Q: What is the target?

A: It is a GIY-YIG domain-containing protein from Pseudomonadota, possibly just one domain of it. The site spans helices, a neighbouring strand and loops. All structures and outcomes here are computed predictions, not laboratory measurements.

Q: The target sequence is MAFWTYMLKCADGHFYVGHSDNLEARVAAHQSGTIGGYTHCRRPVVLVWSEYFSKREEAIAAERQIKGWSRAKKRALIDGDWGLISRLARSRS

The starting nanobody is QVQLQESGGGLVQAGGSLRLSCAASGSISSIDIMGWYRQAPGKQREFVAISFVGLLKYAGSVKGRFTISRDNAKNTVYLQMNSLEPEDTAVYYCNVLNGDDSYWGQGTQVTVSA

Predicted complex (target, then binder):
Amino acid sequence: MAFWTYMLKCADGHFYVGHSDNLEARVAAHQSGTIGGYTHCRRPVVLVWSEYFSKREEAIAAERQIKGWSRAKKRALIDGDWGLISRLARSRS
Amino acid sequence: QVQLQESGGGLVQAGGSLRLSCAASGSISSIDIMGWYRQAPGKQREFVAISFVGLLKYAGSVKGRFTISRDNAKNTVYLQMNSLEPEDTAVYYCNVLNGDDSYWGQGTQVTVSA
Repeated sequence: MAFWTYMLKCADGHFYVGHSDNLEARVAAHQSGTIGGYTHCRRPVVLVWSEYFSKREEAIAAERQIKGWSRAKKRALIDGDWGLISRLARSRS
Repeated sequence: QVQLQESGGGLVQAGGSLRLSCAASGSISSIDIMGWYRQAPGKQREFVAISFVGLLKYAGSVKGRFTISRDNAKNTVYLQMNSLEPEDTAVYYCNVLNGDDSYWGQGTQVTVSA
């Protein structure tokens, strides 16, 4: 069964991260306002990144980690720039 | 503090294989991304492969020839390099993100002779 981690850009410019076993239906629900909470009052929302996982726990783990990323790392993720993600987390020592 | 130890580099003939290892030790709380980069003489360091959760990503030049894997119990990432070409000659660096901190290994030389 397929699972997805995804990121939406909200109208206020902030990012929302979630997971689902049906990406298209979940994004449509956010856009239509049938999901309450964070995205409802921040519509319109746009899907800006998603990734497939074969296991639910992987999609959940990815969601948890990406939620904690800085705005700059989330932007680099949208661009697919894994090298930049690594450099943005570089130690200052 | 996280310490990285690469191994497995060396000299190999074109068409050959090598397996690189990178073990992370020290103050490890959570590892988001483990990956491999390489730098050939006179070139900038370039992305080779990463492992993020179950997501594996590769540079186009190594797709189908290189395979990244990781053993989370040992905090170790591997790079299996098959069908090596002289153009793969470089110092290979391990990179680990542990929370917001990024760590790099000392590098291991891979030389592919014609």

With sequential numbering rather than an antibody scheme, how do they meet?

A: The binder's CDR2 covers a largely hydrophobic patch including target Phe53, Ile66 and Trp82. CDR1 lies beside target Gln65 and Trp69, while CDR3 reaches target Lys73 and Ala89. Mutations always refer to the binder, and each step is compared with the best design so far.

Q: What does Leu55Tyr + Lys57Arg do in CDR2?

A: The pair is predicted to be neutral and is not kept. Tyr55 extends leucine's reach to target Trp49 and Trp82, while Arg57 preserves the salt bridge to target Glu51 but leaves Trp82. Gains and losses may cancel.

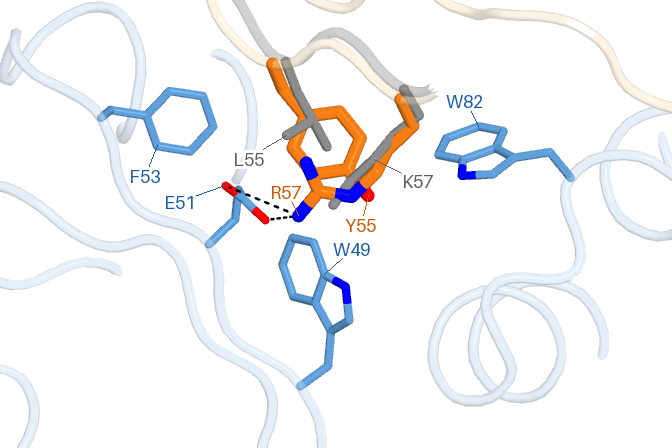
Leu55Tyr + Lys57Arg near target Glu51, Phe53 and Trp82, with old side chains gray, new ones orange and target residues blue. These views use one predicted model apiece and draw its polar contacts as dashes; the discussion ignores those that don't recur across predictions.

Q: And Phe52Met in CDR2 + Ser102Gly in CDR3?

A: Predicted binding is much weaker. Phe52 nestles among target Ala62, Gln65, Ile66, Trp69 and Trp82, and Ser102 touches target Ala89. The mutant cannot be placed reliably, so losing an aromatic anchor is only a plausible explanation.

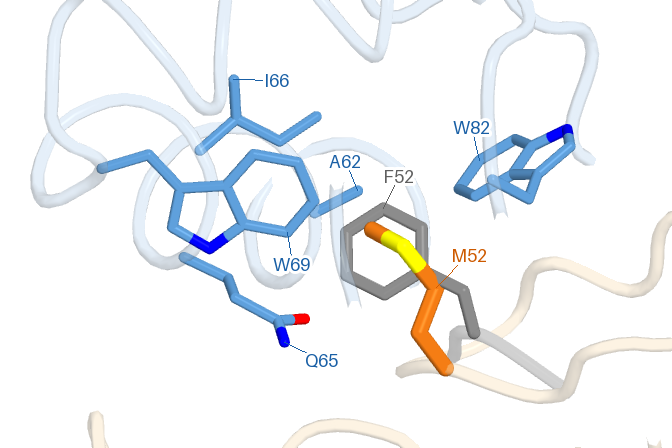
Phe52Met beside target Ile66, Trp69 and Trp82.

Q: How about Lys57Leu + Asp100Asn, in CDR2 and CDR3?

A: This design is predicted to bind more tightly and becomes the best design so far. Leu57 stays against target Trp82 but gives up the Glu51 salt bridge. Asn100 trades its salt bridge with target Lys73 for a hydrogen bond, and also bonds to the target backbone at Gly68, Ser70 and Arg90. An amide can both donate and accept hydrogen bonds, which may suit this loop.

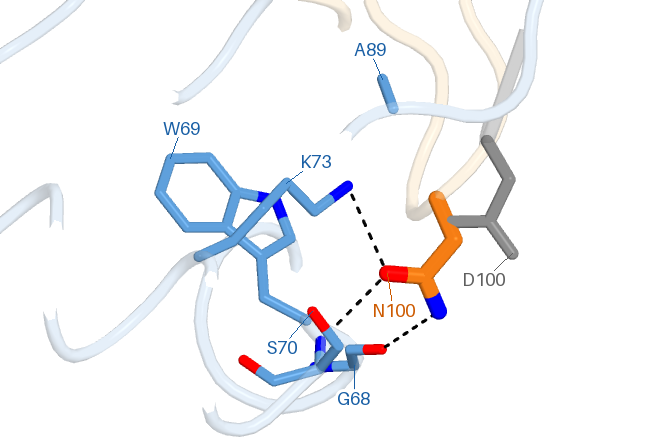
Asp100Asn near target Gly68, Ser70 and Lys73.

Q: What follows from Asn98His + Asn100His + Asp101Gln, all in CDR3?

A: The modelled interaction gets weaker. His98 loses a marginal contact with target Gln65, and His100 no longer bonds to target Ser70 or Lys73. Gln101 lies along target Arg90 and Arg92 but, being uncharged, cannot keep the Arg92 salt bridge. These polar losses probably add up.

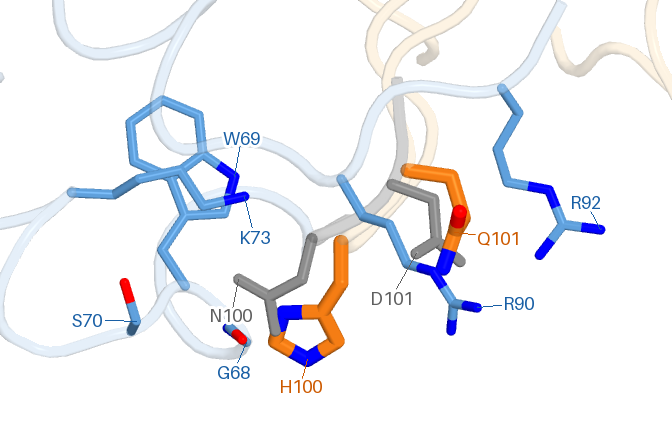
Asn100His + Asp101Gln near target Lys73, Arg90 and Arg92.

Q: What about Phe52Trp + Val53Tyr in CDR2?

A: Predicted binding is stronger, and both are carried forward. Trp52 keeps target Ala62 and Ile66, adds Trp49, Phe53, Leu77 and Trp82, and hydrogen-bonds to Gln65. Tyr53 covers target Glu58 and Ala61, as valine does. The larger indole, with its NH donor, seems to fill the hydrophobic patch better, though neither mutation is tested alone.

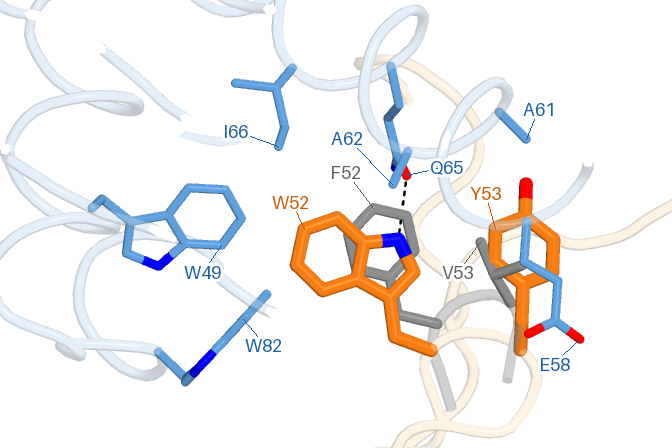
Phe52Trp + Val53Tyr among target Trp49, Glu58, Gln65 and Trp82.

Q: How does Asp32Ile in CDR1 + Ile50Val in CDR2 fare?

A: It is expected to hurt. Ile32 still meets target Gln65 and the smaller Val50 still meets target Trp82, but binder Gly99 loses its backbone hydrogen bond to Gln65. The loops may sit less well around that glutamine.

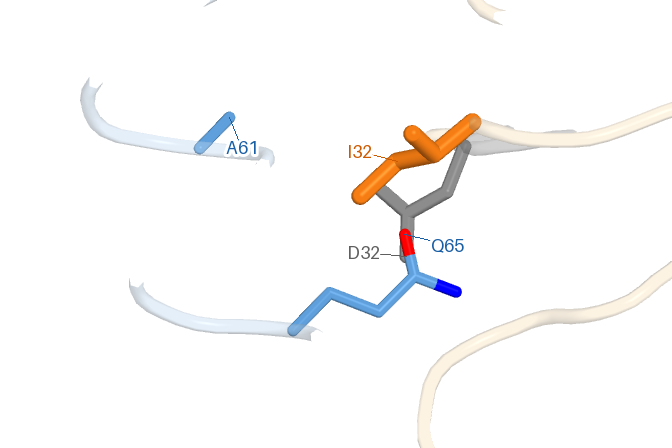
Asp32Ile beside target Ala61 and Gln65.

Q: And Tyr53Val + Leu57Ile + Asn100Asp, across CDR2 and CDR3?

A: The design is predicted to bind more weakly. Asp100 regains the salt bridge to target Lys73, and Ile57 keeps target Trp82. However, Val53 shifts from target Ala61 to Phe53, and binder Trp52 loses target Phe53 and Leu77. The restored charge pair apparently cannot offset looser packing.

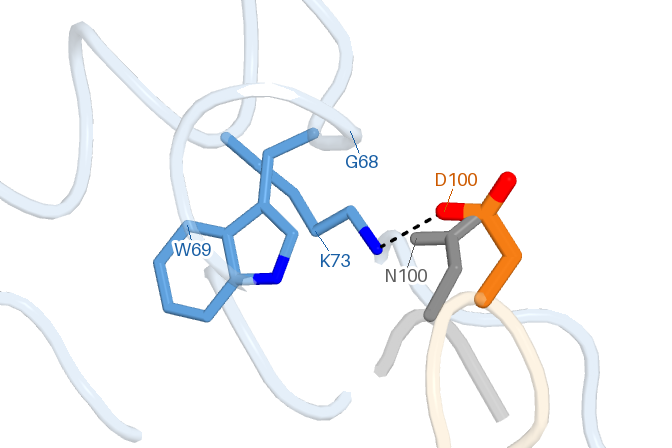
Asn100Asp near target Gly68, Trp69 and Lys73.

Q: What happens with Ile50Val + Leu55Ala in CDR2?

A: Together they are predicted to be deleterious. Both smaller side chains keep their target partners, Trp82 for Val50 and Glu51 and Phe53 for Ala55. Yet binder Leu97 and Gly99 lose their backbone bonds to target Gln65, and Gly99 also lets go of target Trp69, suggesting an indirect effect on CDR3.

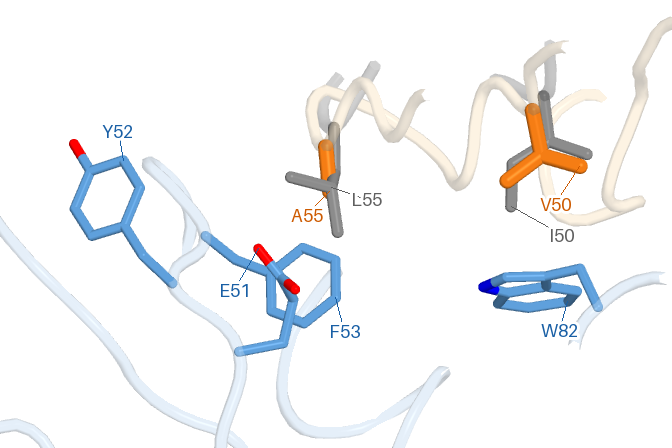
Ile50Val + Leu55Ala near target Glu51, Phe53 and Trp82.

Q: And Ile50Val + Leu57Lys?

A: The modelled interaction gets weaker. Lys57 exchanges contact with target Trp82 for the Glu51 salt bridge. Val50 stays on Trp82, but binder Trp52 loses target Leu77. Ile50Val is common to each of these setbacks involving position 50, so it is a suspect, although never isolated.

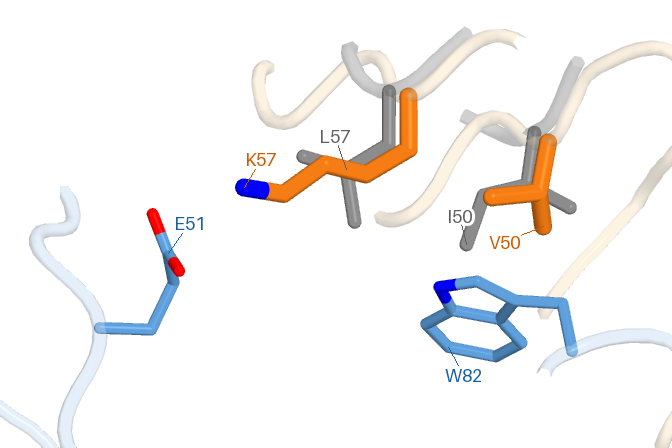
Ile50Val + Leu57Lys beside target Glu51 and Trp82.

Q: What of Tyr53Val + Leu55Val in CDR2, with Asp101Tyr in CDR3?

A: Predicted binding is far weaker. Tyr101 rests against target Arg90 and Arg92 without aspartate's salt bridges to them. Val55 keeps leucine's partners, while Val53 again leaves target Ala61 and binder Trp52 loses target Phe53 and Leu77. Lost charge pairing probably compounds poorer packing.

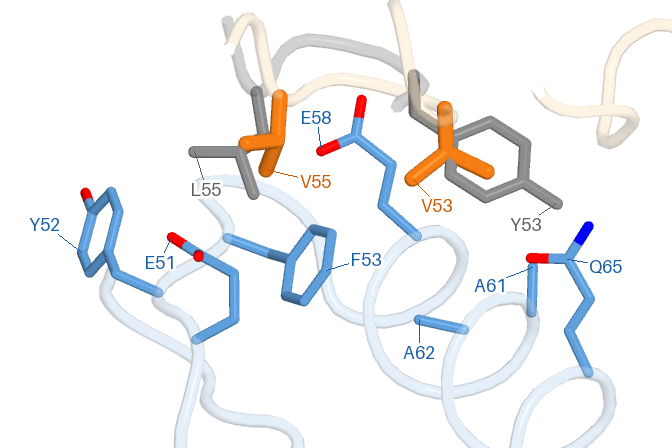
Tyr53Val + Leu55Val near target Glu51, Phe53 and Ala61.

Q: How does Tyr53His + Leu55Ala + Leu57Lys in CDR2 compare?

A: It is predicted to be beneficial and becomes the best design so far. His53 keeps target Glu58 and Ala61 and adds Phe53. Ala55 still touches target Glu51 and Phe53, and Lys57 leaves target Trp82 to pair with Glu51. Histidine's compact ring may fit well here. Since Ala55 and Lys57 each appear in a weaker prediction alongside Val50, suspicion of that valine grows.

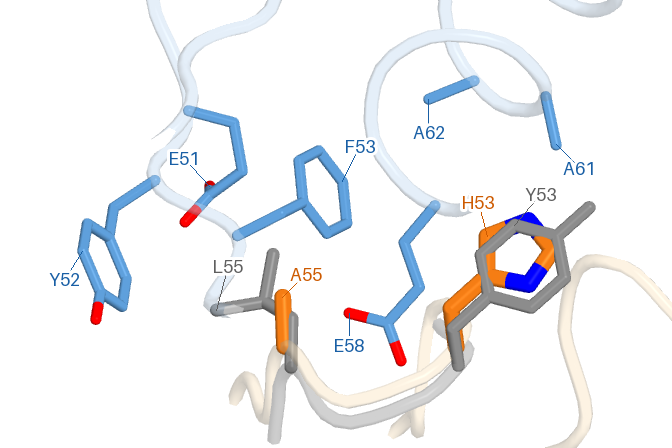
Tyr53His + Leu55Ala near target Phe53, Glu58 and Ala61.

Q: What does Trp52Leu in CDR2 + Gly99Ala in CDR3 do?

A: The pair is expected to hurt. Leu52 retains target Trp49 and Trp82 but loses Ala62, Ile66, Leu77 and the Gln65 hydrogen bond. Ala99 also loses its backbone bond to Gln65. Leucine is probably too small for the patch, and its side chain has no donor.

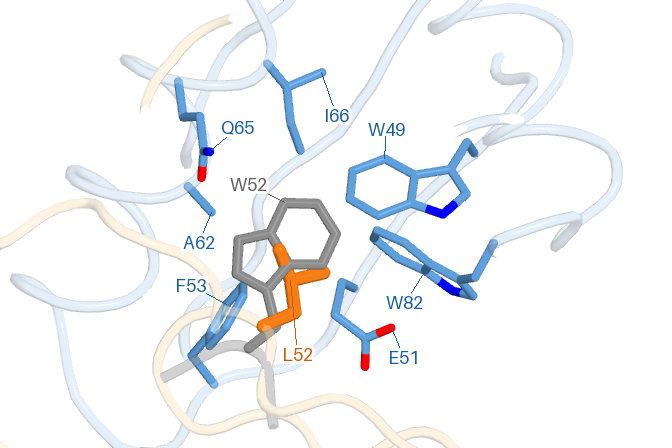
Trp52Leu among target Trp49, Gln65, Ile66 and Trp82.

Q: And Asp32Leu + Asp101Glu, in CDR1 and CDR3?

A: This one is predicted to bind more weakly. Leu32 adds target Ala61 to its Gln65 contact, while binder His53 loses Ala61. Glu101 keeps the salt bridge to target Arg92 but not Arg90, so side-chain length may matter as well as charge.

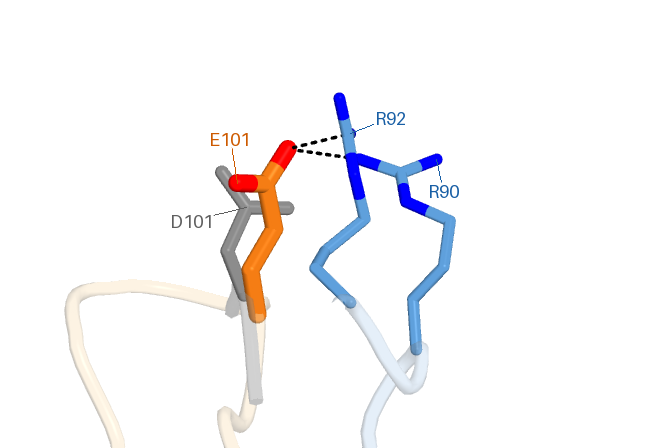
Asp101Glu beside target Arg90 and Arg92.

Q: How about Asp32Asn + His53Ile, in CDR1 and CDR2?

A: The modelled interaction gets much weaker. Ile53 keeps histidine's partners and adds target Ala62, but Asn32 only grazes target Gln65. Binder Leu97 and Gly99 lose their backbone bonds to Gln65, and Gly99 its bond to target Trp69. Extra hydrophobic contact seems a poor trade for that network.

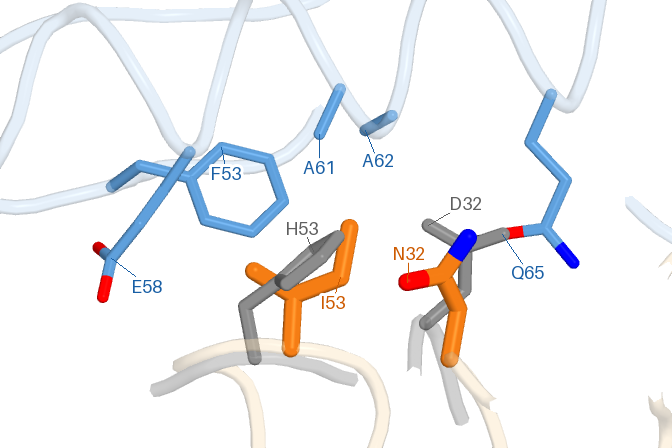
Asp32Asn + His53Ile near target Phe53, Ala62 and Gln65.

Q: What about Ile50Leu + Gly99Ala, in CDR2 and CDR3?

A: Predicted binding is weaker. Leu50 still contacts target Trp82, but the binder's framework Tyr37 loses its bond to that residue's backbone. Ala99 again keeps target Trp69 and loses Gln65. Glycine may allow a backbone shape that reaches both.

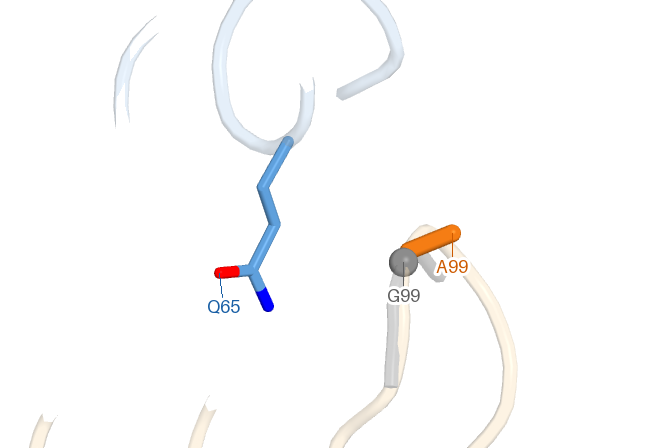
Gly99Ala beside target Gln65.

Q: And Ala55Phe + Gly99Gln, in the same loops?

A: They are predicted to be strongly deleterious. Gln99 swaps backbone bonds with target Gln65 and Trp69 for one with Lys73. Phe55 loses target Phe53, and binder Lys57 loses its salt bridge to target Glu51. The added bulk may displace both loops, although tyrosine at 55 is tolerated in an earlier background.

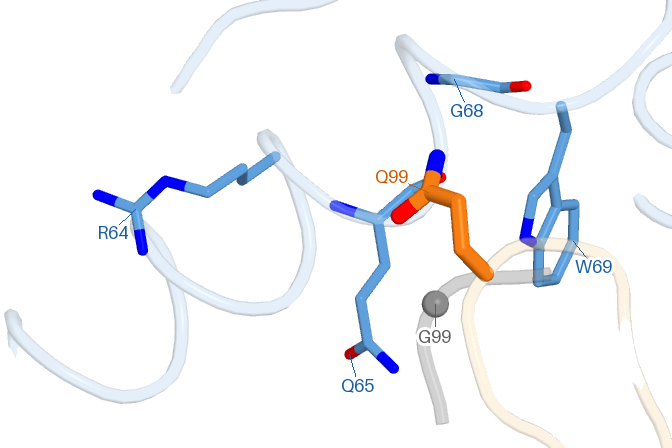
Gly99Gln near target Gln65, Gly68 and Trp69.

Q: What comes of Leu97Pro + Ser102Arg + Tyr103Phe in CDR3?

A: The design is predicted to bind far more weakly. Pro97, which has no backbone NH, loses target Gln65 and Trp69. Arg102 touches target Ser86 and Ala89 instead of pairing backbones with Arg90 and Arg92, and Phe103 leaves Arg92. CDR3 appears to lose much of its grip.

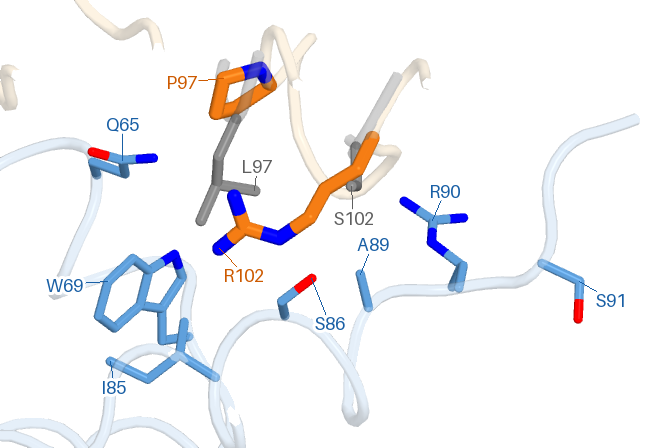
Leu97Pro + Ser102Arg near target Gln65, Trp69, Ser86 and Arg90.

Q: And Ile33Thr in CDR1 + Ser102Asn in CDR3?

A: That is expected to hurt. Asn102 preserves the backbone pairing and adds a bond to the backbone of target Ser86. The smaller, polar Thr33 leaves target Trp82 and merely brushes Gln65, while binder Leu97 loses its Gln65 bond. Lost hydrophobic cover on Trp82 is a plausible cost.

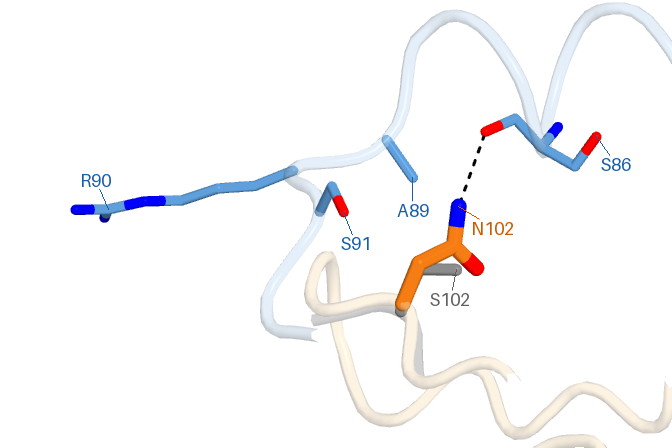
Ser102Asn near target Ser86, Ala89 and Arg90.

Q: What does Gly54Ala in CDR2, with Asp101Gly + Ser102Thr in CDR3, do?

A: The modelled interaction gets weaker. Ala54, like glycine, hardly engages the target, and Thr102 keeps the backbone pairing while adding target Ala89. Gly101 forfeits the salt bridges to target Arg90 and Arg92, probably the main loss.

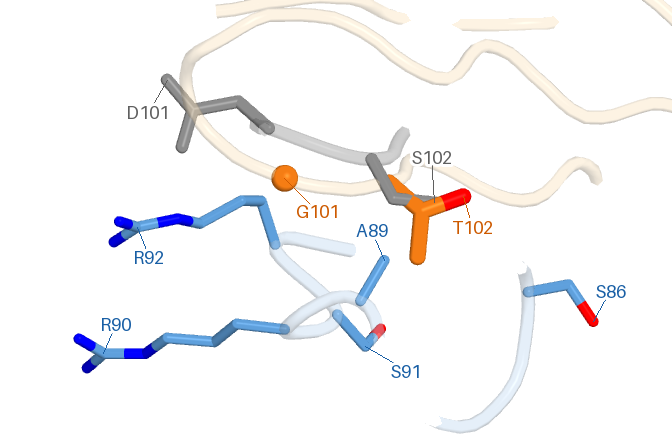
Asp101Gly + Ser102Thr near target Ala89, Arg90 and Arg92.

Q: Which design is best overall?

A: It is the start with Phe52Trp + Val53His + Leu55Ala + Asp100Asn, with Lys57 restored. Its predicted binding is much stronger than the start's, and its interface is modelled with confidence. Its sequence is QVQLQESGGGLVQAGGSLRLSCAASGSISSIDIMGWYRQAPGKQREFVAISWHGALKYAGSVKGRFTISRDNAKNTVYLQMNSLEPEDTAVYYCNVLNGNDSYWGQGTQVTVSA

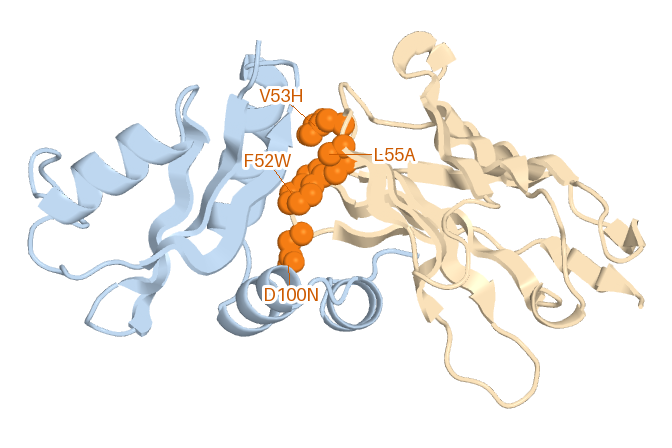
The final complex, target pale blue and binder pale orange, with side chains that differ from the start as orange spheres.

Q: What does this target want from a binder?

A: The predictions favor a large aromatic at binder position 52, with tryptophan filling the hydrophobic patch and bonding to target Gln65. They favor Ile33 and Ile50 against target Trp82, His53 over target Glu58 and Ala61, and Asp32 beside target Gln65. Positions 55 and 57 look more tolerant, with Ala55 and Lys57 serving at target Glu51.

In CDR3, they favor Leu97 and Gly99 for backbone bonds to target Gln65, Asn100 at target Lys73, and Asp101 and Ser102 along target Arg90 and Arg92. They disfavor shrinking 50 or 52, a side chain at 99, proline at 97 and replacing Asp32 or Asp101. Every mutation comes with others, so these preferences are inferred from combinations.